Scientist: Which surface of the target does our nanobody cover? The target is UPF0102 protein ENS81_13935, from a Planctomycetota bacterium.

Target sequence: MKLSAKARAAEDAAADFLRRRGYKIAQRNFATRLGEIDIVALDDAMVVFVEVKSRSADDFGAPEVAVDKAKRARLRRVAQLFLERHNLTDMPCRFDVIALTRAPSGEGWDIELFQDAF

Starting nanobody: QVQLQESGGGLVQPGGSLRLSCTASESMSRFLNMGWYRQISGKERELVARIYIFIPGTDYSDSVKGRFTITRDNTKNTVYLQMNSLKRGDTAVYYCNAIRGRNKILGDIWGQGTQVTVSS

This is the structural model for those sequences.
């Protein structure tokens, strides 16, 4: 799937933020027939699946960080496929959400990380 | 039961080099990471170096960066620690470690340790 320039910028910013917080990025845009995980990372010894949510400067308010029940179930199934592929099914894992809102200056992002969001 | 077998320790002069090896009794693909900790006499065990299995990546303690290098050979289920420019302060028992998940709980696997002594 092709990302727009705006979506790529938000995901790049998210990945950089996570690296500064000590995460190691394992993979971006892990796609399956069931769906896609935006970022897979390690936080110390924890496997973390990260959903990136962004809102442009033209939008009202902060991006919605809630992930509905159906999407959570789908993301868990996609995450299970990743774990199986890499022999990690016995490892603990976590789902994080990272929310990015265009900074008031129009350059950069206001970034908030919600660990263990669902 | 998974076992880790270390080798390569010994006595060396300051400035010298040693290479430690650690071989796992099962496939390395089942580990999150493998690495080395050391225990300097009178101190707590501390991380030296760690290598991740399913992604590229290593961690080094600040005290060994630039001097020590961790590598792996998946076909031999073995990790190596190349220790260069050894100092008297590197004298310690070096323990191989692996992190494995079991039933969604992280567990440490430890080797028996190998003595490294840096002395003239």
């Amino acid at each position: 799937m092709k990302l727009s320039a705006k979506a790529r910028a938000a995901e790049d910013a998210a990945a950089d933020f996570l690296r500064r917080r000590g995460y190691k990025i394992a993979q971006r845009n892990f796609a399956t027939r069931l769906g896609e995980i935006d970022i897979v990372a390690l936080d110390d010894a924890m496997v973390v699946f990260v959903e990136v949510k962004s809102r442009s400067a033209d939008d009202f308010g902060a991006p919605e960080v809630a992930v509905d029940k159906a999407k959570r179930a789908r993301l868990r199934r996609v995450a299970q496929l990743f774990l199986e592929r890499h022999n990690l099914t016995d490892m603990p894992c976590r789902f994080d959400v990272i929310a990015l809102t265009r900074a008031p200056s129009g350059e950069g992002w206001d970034i908030e990380l919600f660990q263990d969001a669902f | 039961q998974v076992q880790l077998q270390e080798s390569g320790g010994g006595l060396v002069q300051p400035g010298g080099s040693l290479r430690l090896s650690c071989t796992a009794s099962e496939s390395m693909s089942r580990f999150l990471n493998m690495g080395w900790y050391r225990q300097i006499s009178g101190k707590e065990r501390e991380l030296v170096a760690r290598i991740y299995i399913f992604i590229p990546g290593t961690d080094y303690s600040d005290s060994v960066k630039g001097r020590f290098t961790i590598t792996r050979d998946n076909t031999k289920n073995t990790v190596y620690l190349q220790m260069n420019s050894l100092k008297r302060g590197d004298t310690a028992v070096y323990y191989c470690n692996a992190i494995r998940g079991r039933n969604k709980i992280l567990g440490d696997i430890w080797g028996q340790g190998t003595q490294v002594t840096v002395s003239s």

Colleague: A largely hydrophobic patch formed by strand residues K24, A26 and L42, helix residue F82, and loop residues A45 and L88 to P92. Nanobody positions are numbered sequentially along the chain. Every structure and every verdict on binding here is computed, not measured.

Scientist: Weaker or stronger: the binder with Y52W, in CDR2?

Colleague: Weaker, by prediction. Y52 rests against the target's K24 and L42, whereas the tryptophan variant has no reliable bound model. The larger ring may not fit there.

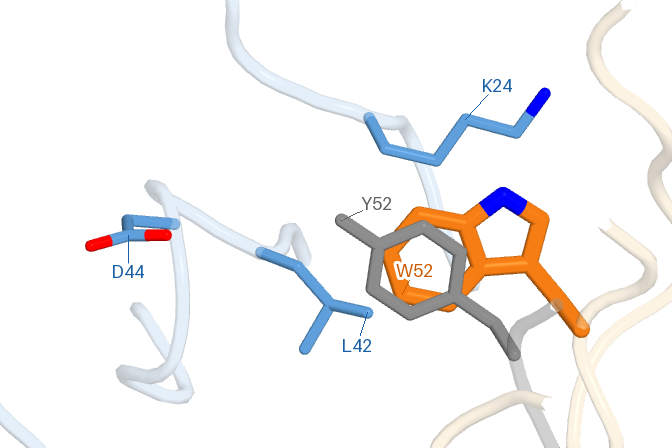
Y52W beside target K24, L42 and D44, with the old side chain gray, the new one orange and target residues blue. Each close-up shows one of several predicted models, with close polar atoms joined by dashes; a bond that most other predictions lack is treated as absent in the text.

Scientist: True or false: F54Y, also in CDR2, binds less tightly than the current lead.

Colleague: True, it is predicted to bind less tightly. F54 sits against the target's L42, F82 and L88, and tyrosine leaves the pose uncertain. Its hydroxyl is probably costly to bury among these nonpolar side chains.

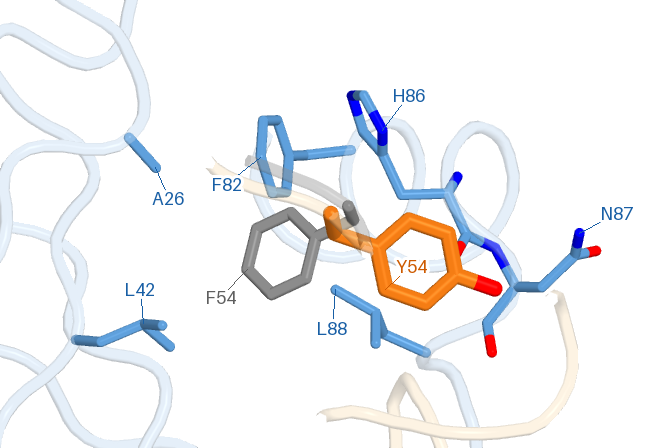
F54Y laid onto the earlier pose, near target L42, F82 and L88.

Scientist: How does T58I, in the same loop, look for binding?

Colleague: Unremarkable, with predicted binding about unchanged. Threonine only grazes the target's K24 and isoleucine makes no lasting contact, so little seems to be at stake. We keep the starting design.

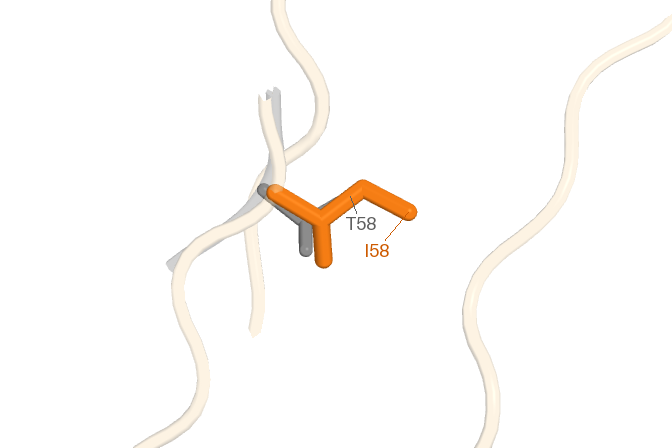
T58I, with no target residue near enough to draw.

Scientist: Is F54L a gain-of-affinity replacement?

Colleague: No, it reduces predicted affinity, and no dependable pose emerges. Leucine is hydrophobic too, so the target's L42, F82 and L88 seem to need the size and flat shape of a phenyl ring as well.

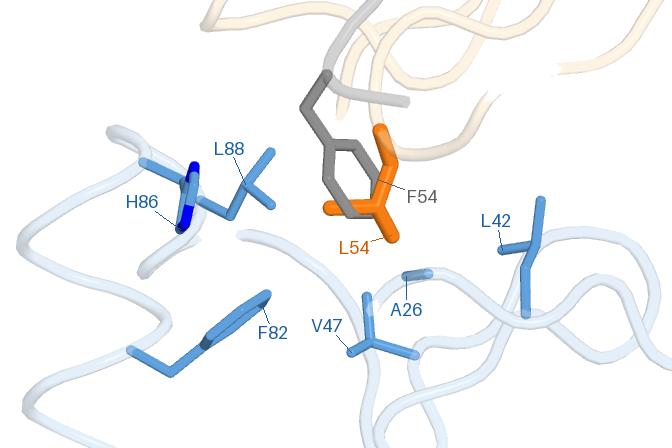
F54L among target L42, F82, H86 and L88.

Scientist: Does G57S, in CDR2, make the binder weaker or stronger?

Colleague: Much stronger in the prediction, and it becomes the current lead. Glycine has no stable contact and serine merely brushes the target's K24, too little to explain such a gain. Serine may steady the loop by restricting its backbone.

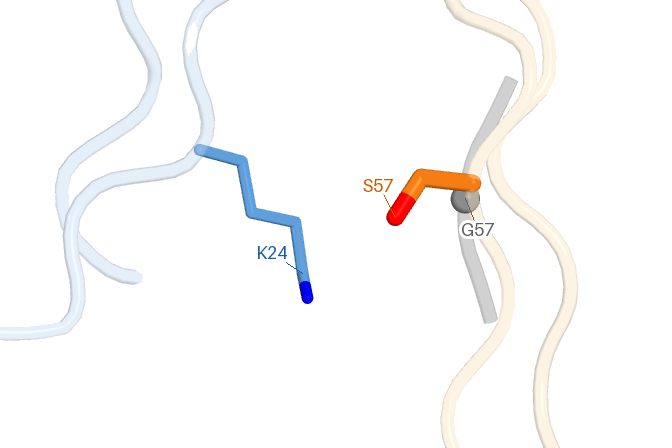
G57S next to target K24.

Scientist: True or false: K104G, in CDR3, loosens binding.

Colleague: True, predicted binding is weaker. K104 hydrogen-bonds to the backbone of the target's T89 and M91, and pairs main chain to main chain with D90. Glycine keeps only the D90 bond. The binder's R102 gains a backbone bond to D90, apparently without making up the loss.

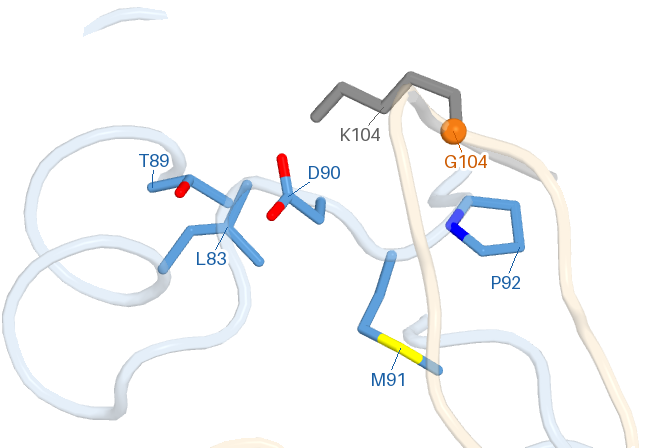
K104G beside target T89, D90, M91 and P92.

Scientist: How do D59E in CDR2 and N103F and L106A in CDR3 look together?

Colleague: Very poor; predicted binding deteriorates sharply. In the current lead, D59 forms a salt bridge with the target's K24, N103 skims D90, and L106 lies against A45, M91 and P92. The variant has no trustworthy pose, and no single replacement can be blamed.

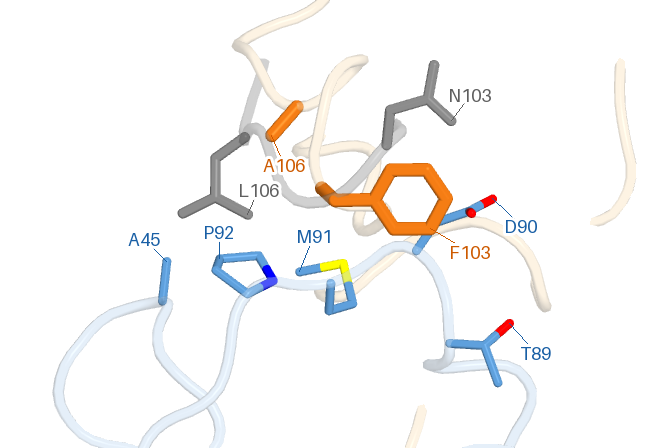
L106A and N103F laid onto the earlier pose, near target A45, D90, M91 and P92.

Scientist: Does G101L, in CDR3, gain affinity?

Colleague: No, predicted affinity falls steeply. G101 lies just within reach of the target's D90 and M91, and with leucine the binder finds no clear placement. There may be no room for a side chain, or the loop may need glycine's flexibility.

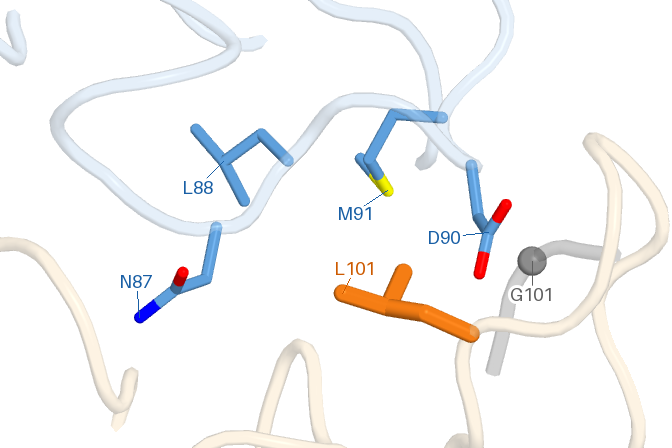
G101L near target L88, D90 and M91.

Scientist: Weaker or stronger with I105F, further along CDR3?

Colleague: Far weaker, as modelled, with no convincing pose. I105 has only a glancing contact with the target's D90, which doesn't explain the drop. An aromatic ring might disturb the loop's own shape.

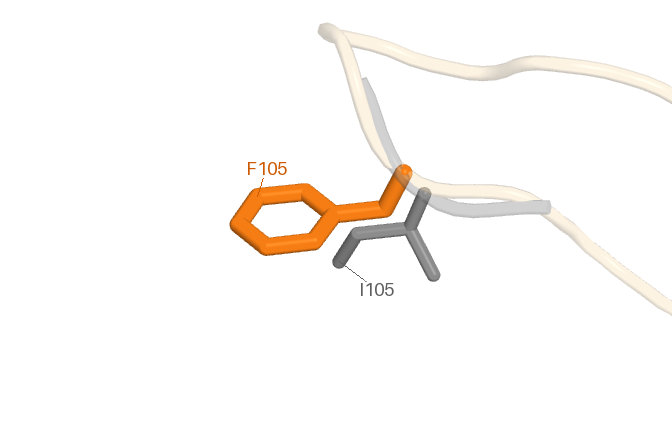
I105F, with no target residue close enough to show.

Scientist: True or false: I55M, in CDR2, binds less tightly than the current lead.

Colleague: False; it is predicted to bind more tightly and becomes the current lead, with S57 retained. Isoleucine meets the target's K24, A26 and L42, and methionine just A26 and L42. The gain therefore isn't from extra contacts; perhaps the flexible, unbranched chain settles more easily onto the strands.

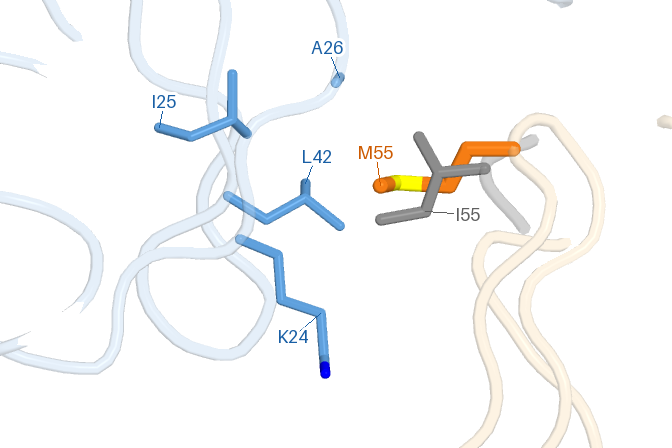
I55M against target K24, A26 and L42.

Scientist: What is the outlook for S29F in CDR1, combined with F54Y and N103F?

Colleague: Poor; computed binding is far worse and the pose is unresolved. S29 lightly touches the target's H86 and N87, and N103 does the same at D90. F54 now nestles among A26, L42, F82, H86 and L88. F54Y is unfavorable alone, making it a suspect, but the others may contribute.

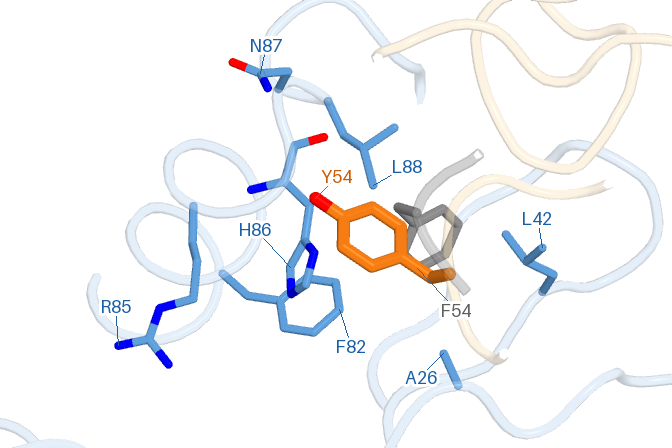
F54Y laid onto the earlier pose, among target A26, L42, F82, H86 and L88.

Scientist: Do I99W, K104A and L106S, all in CDR3, raise affinity?

Colleague: No, they greatly reduce predicted affinity, leaving no credible pose. I99 grazes the target's A45, K104 bonds to T89 and D90 and leans on P92, and L106 covers A45, M91 and P92. Added bulk, a lost lysine and a polar group on a hydrophobic surface could each matter.

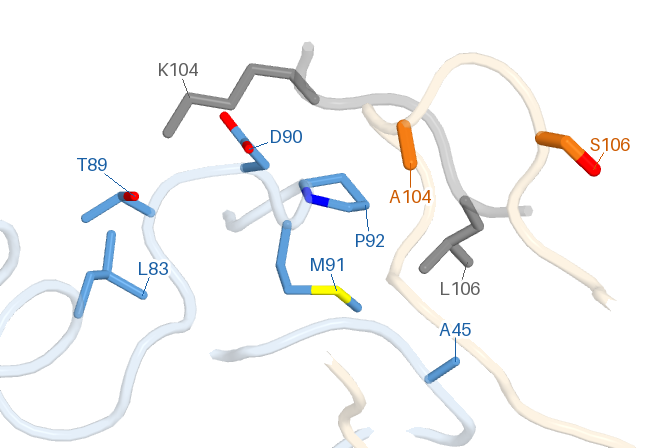
K104A and L106S laid onto the earlier pose, near target A45, T89, M91 and P92.

Scientist: Weaker or stronger: L32F in CDR1, with N103Q and K104T?

Colleague: Much weaker by prediction, and the binder's placement is uncertain. L32 fits against the target's L42, A45 and M91, where phenylalanine might be crowded. But N103's light touch on D90 and K104's bond to T89 are also at stake, so the cause stays open.

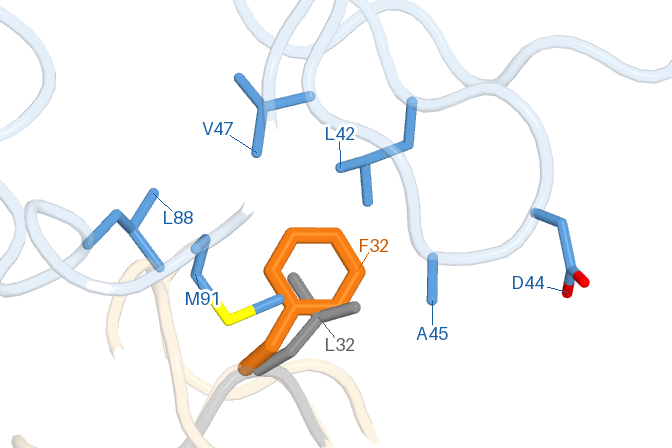
L32F laid onto the earlier pose, near target L42, A45 and M91.

Scientist: True or false: K104G binds less tightly now that the current lead carries M55.

Colleague: True, the prediction is again weaker. Glycine preserves the backbone bond to the target's D90 but gives up the bond to T89 and the packing on P92. With these neighbors, the lysine side chain appears useful.

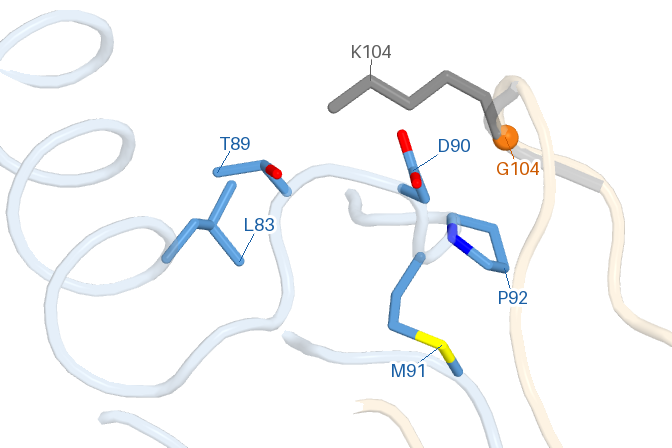
K104G near target T89, D90 and P92.

Scientist: How does K104G look alongside I105V and L106A?

Colleague: Promising: predicted binding improves, and all three join the current lead. G104 again keeps only its bond to the target's D90. V105 skims D90 and P92 as isoleucine does, while A106 holds P92 but lets go of A45 and M91. In CDR2, S57 gains a hydrogen bond to the target's K24, and M55 loses touch with L42. Since K104G alone is unfavorable, the gain needs one or both of its partners. Perhaps a slimmer CDR3 lets the binder seat itself differently.

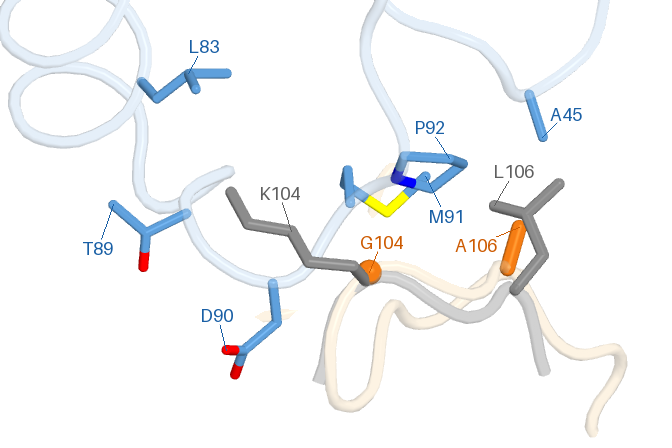
K104G and L106A beside target A45, D90, M91 and P92.

Scientist: Is there an affinity gain from R30H in CDR1, with M55L and G101H?

Colleague: No, predicted affinity drops heavily, and no reliable complex emerges. R30 has no persistent contact, M55 rests on the target's K24 and A26, and G101 just reaches D90 and M91. Bulk at 101 is a plausible culprit, given G101L, but this variant doesn't isolate it.

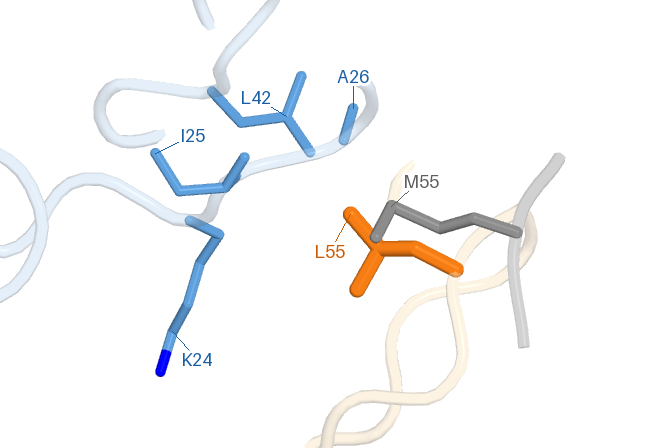
M55L near target K24, A26 and L42.

Scientist: Weaker or stronger with M28I in CDR1, plus M55G and A106I?

Colleague: Far weaker, the prediction says, and the binder adopts another pose. Neither residue at 28 holds on to the target. G55 loses methionine's packing on K24 and A26, while I106 meets L42, L88 and M91 instead of P92. Those are targets of the binder's L32 and F54 in the current lead, so I106 may be displacing them, though the replacements' effects can't be separated.

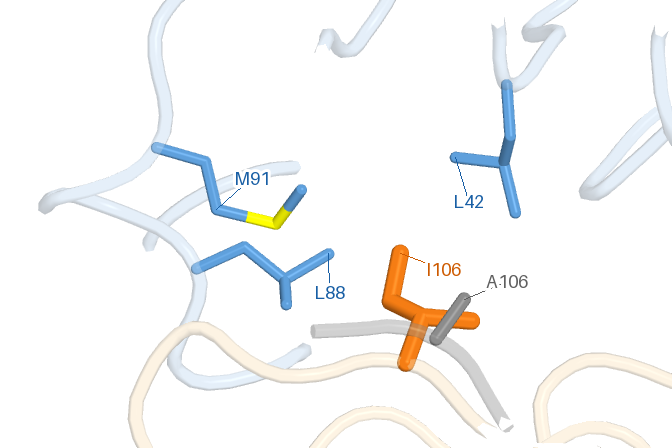
A106I with the old binder laid onto the new pose, near target L42, L88 and M91.

Scientist: Which design comes out best overall?

Colleague: The one carrying I55M, G57S, K104G, I105V and L106A. It has a confidently modelled interface and is predicted to bind far better than the start.

Final sequence: QVQLQESGGGLVQPGGSLRLSCTASESMSRFLNMGWYRQISGKERELVARIYIFMPSTDYSDSVKGRFTITRDNTKNTVYLQMNSLKRGDTAVYYCNAIRGRNGVAGDIWGQGTQVTVSS

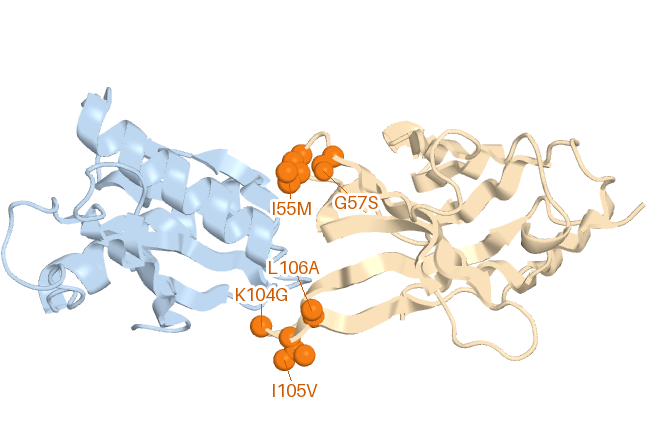
The whole final complex, with the target pale blue, the binder pale orange and side chains that differ from the start as orange spheres.

Scientist: So what does this target want from a binder?

Colleague: The predictions favor a closely fitted hydrophobic center: the binder's F54 against the target's A26, L42, F82, H86 and L88, Y52 against K24 and L42, and L32 against L42, A45 and M91. At the target's K24, they favor flexible M55, which also covers A26, with a hydrogen bond from S57 and a salt bridge from D59. They also favor a slim CDR3, where R102 and G104 bond through their backbones to the target's D90 and A106 rests on P92, with G104, V105 and A106 adopted as a set.

They argue against tryptophan at 52, tyrosine or leucine at 54, bulk at 101, phenylalanine at 105, and glycine at 104 without the accompanying CDR3 replacements.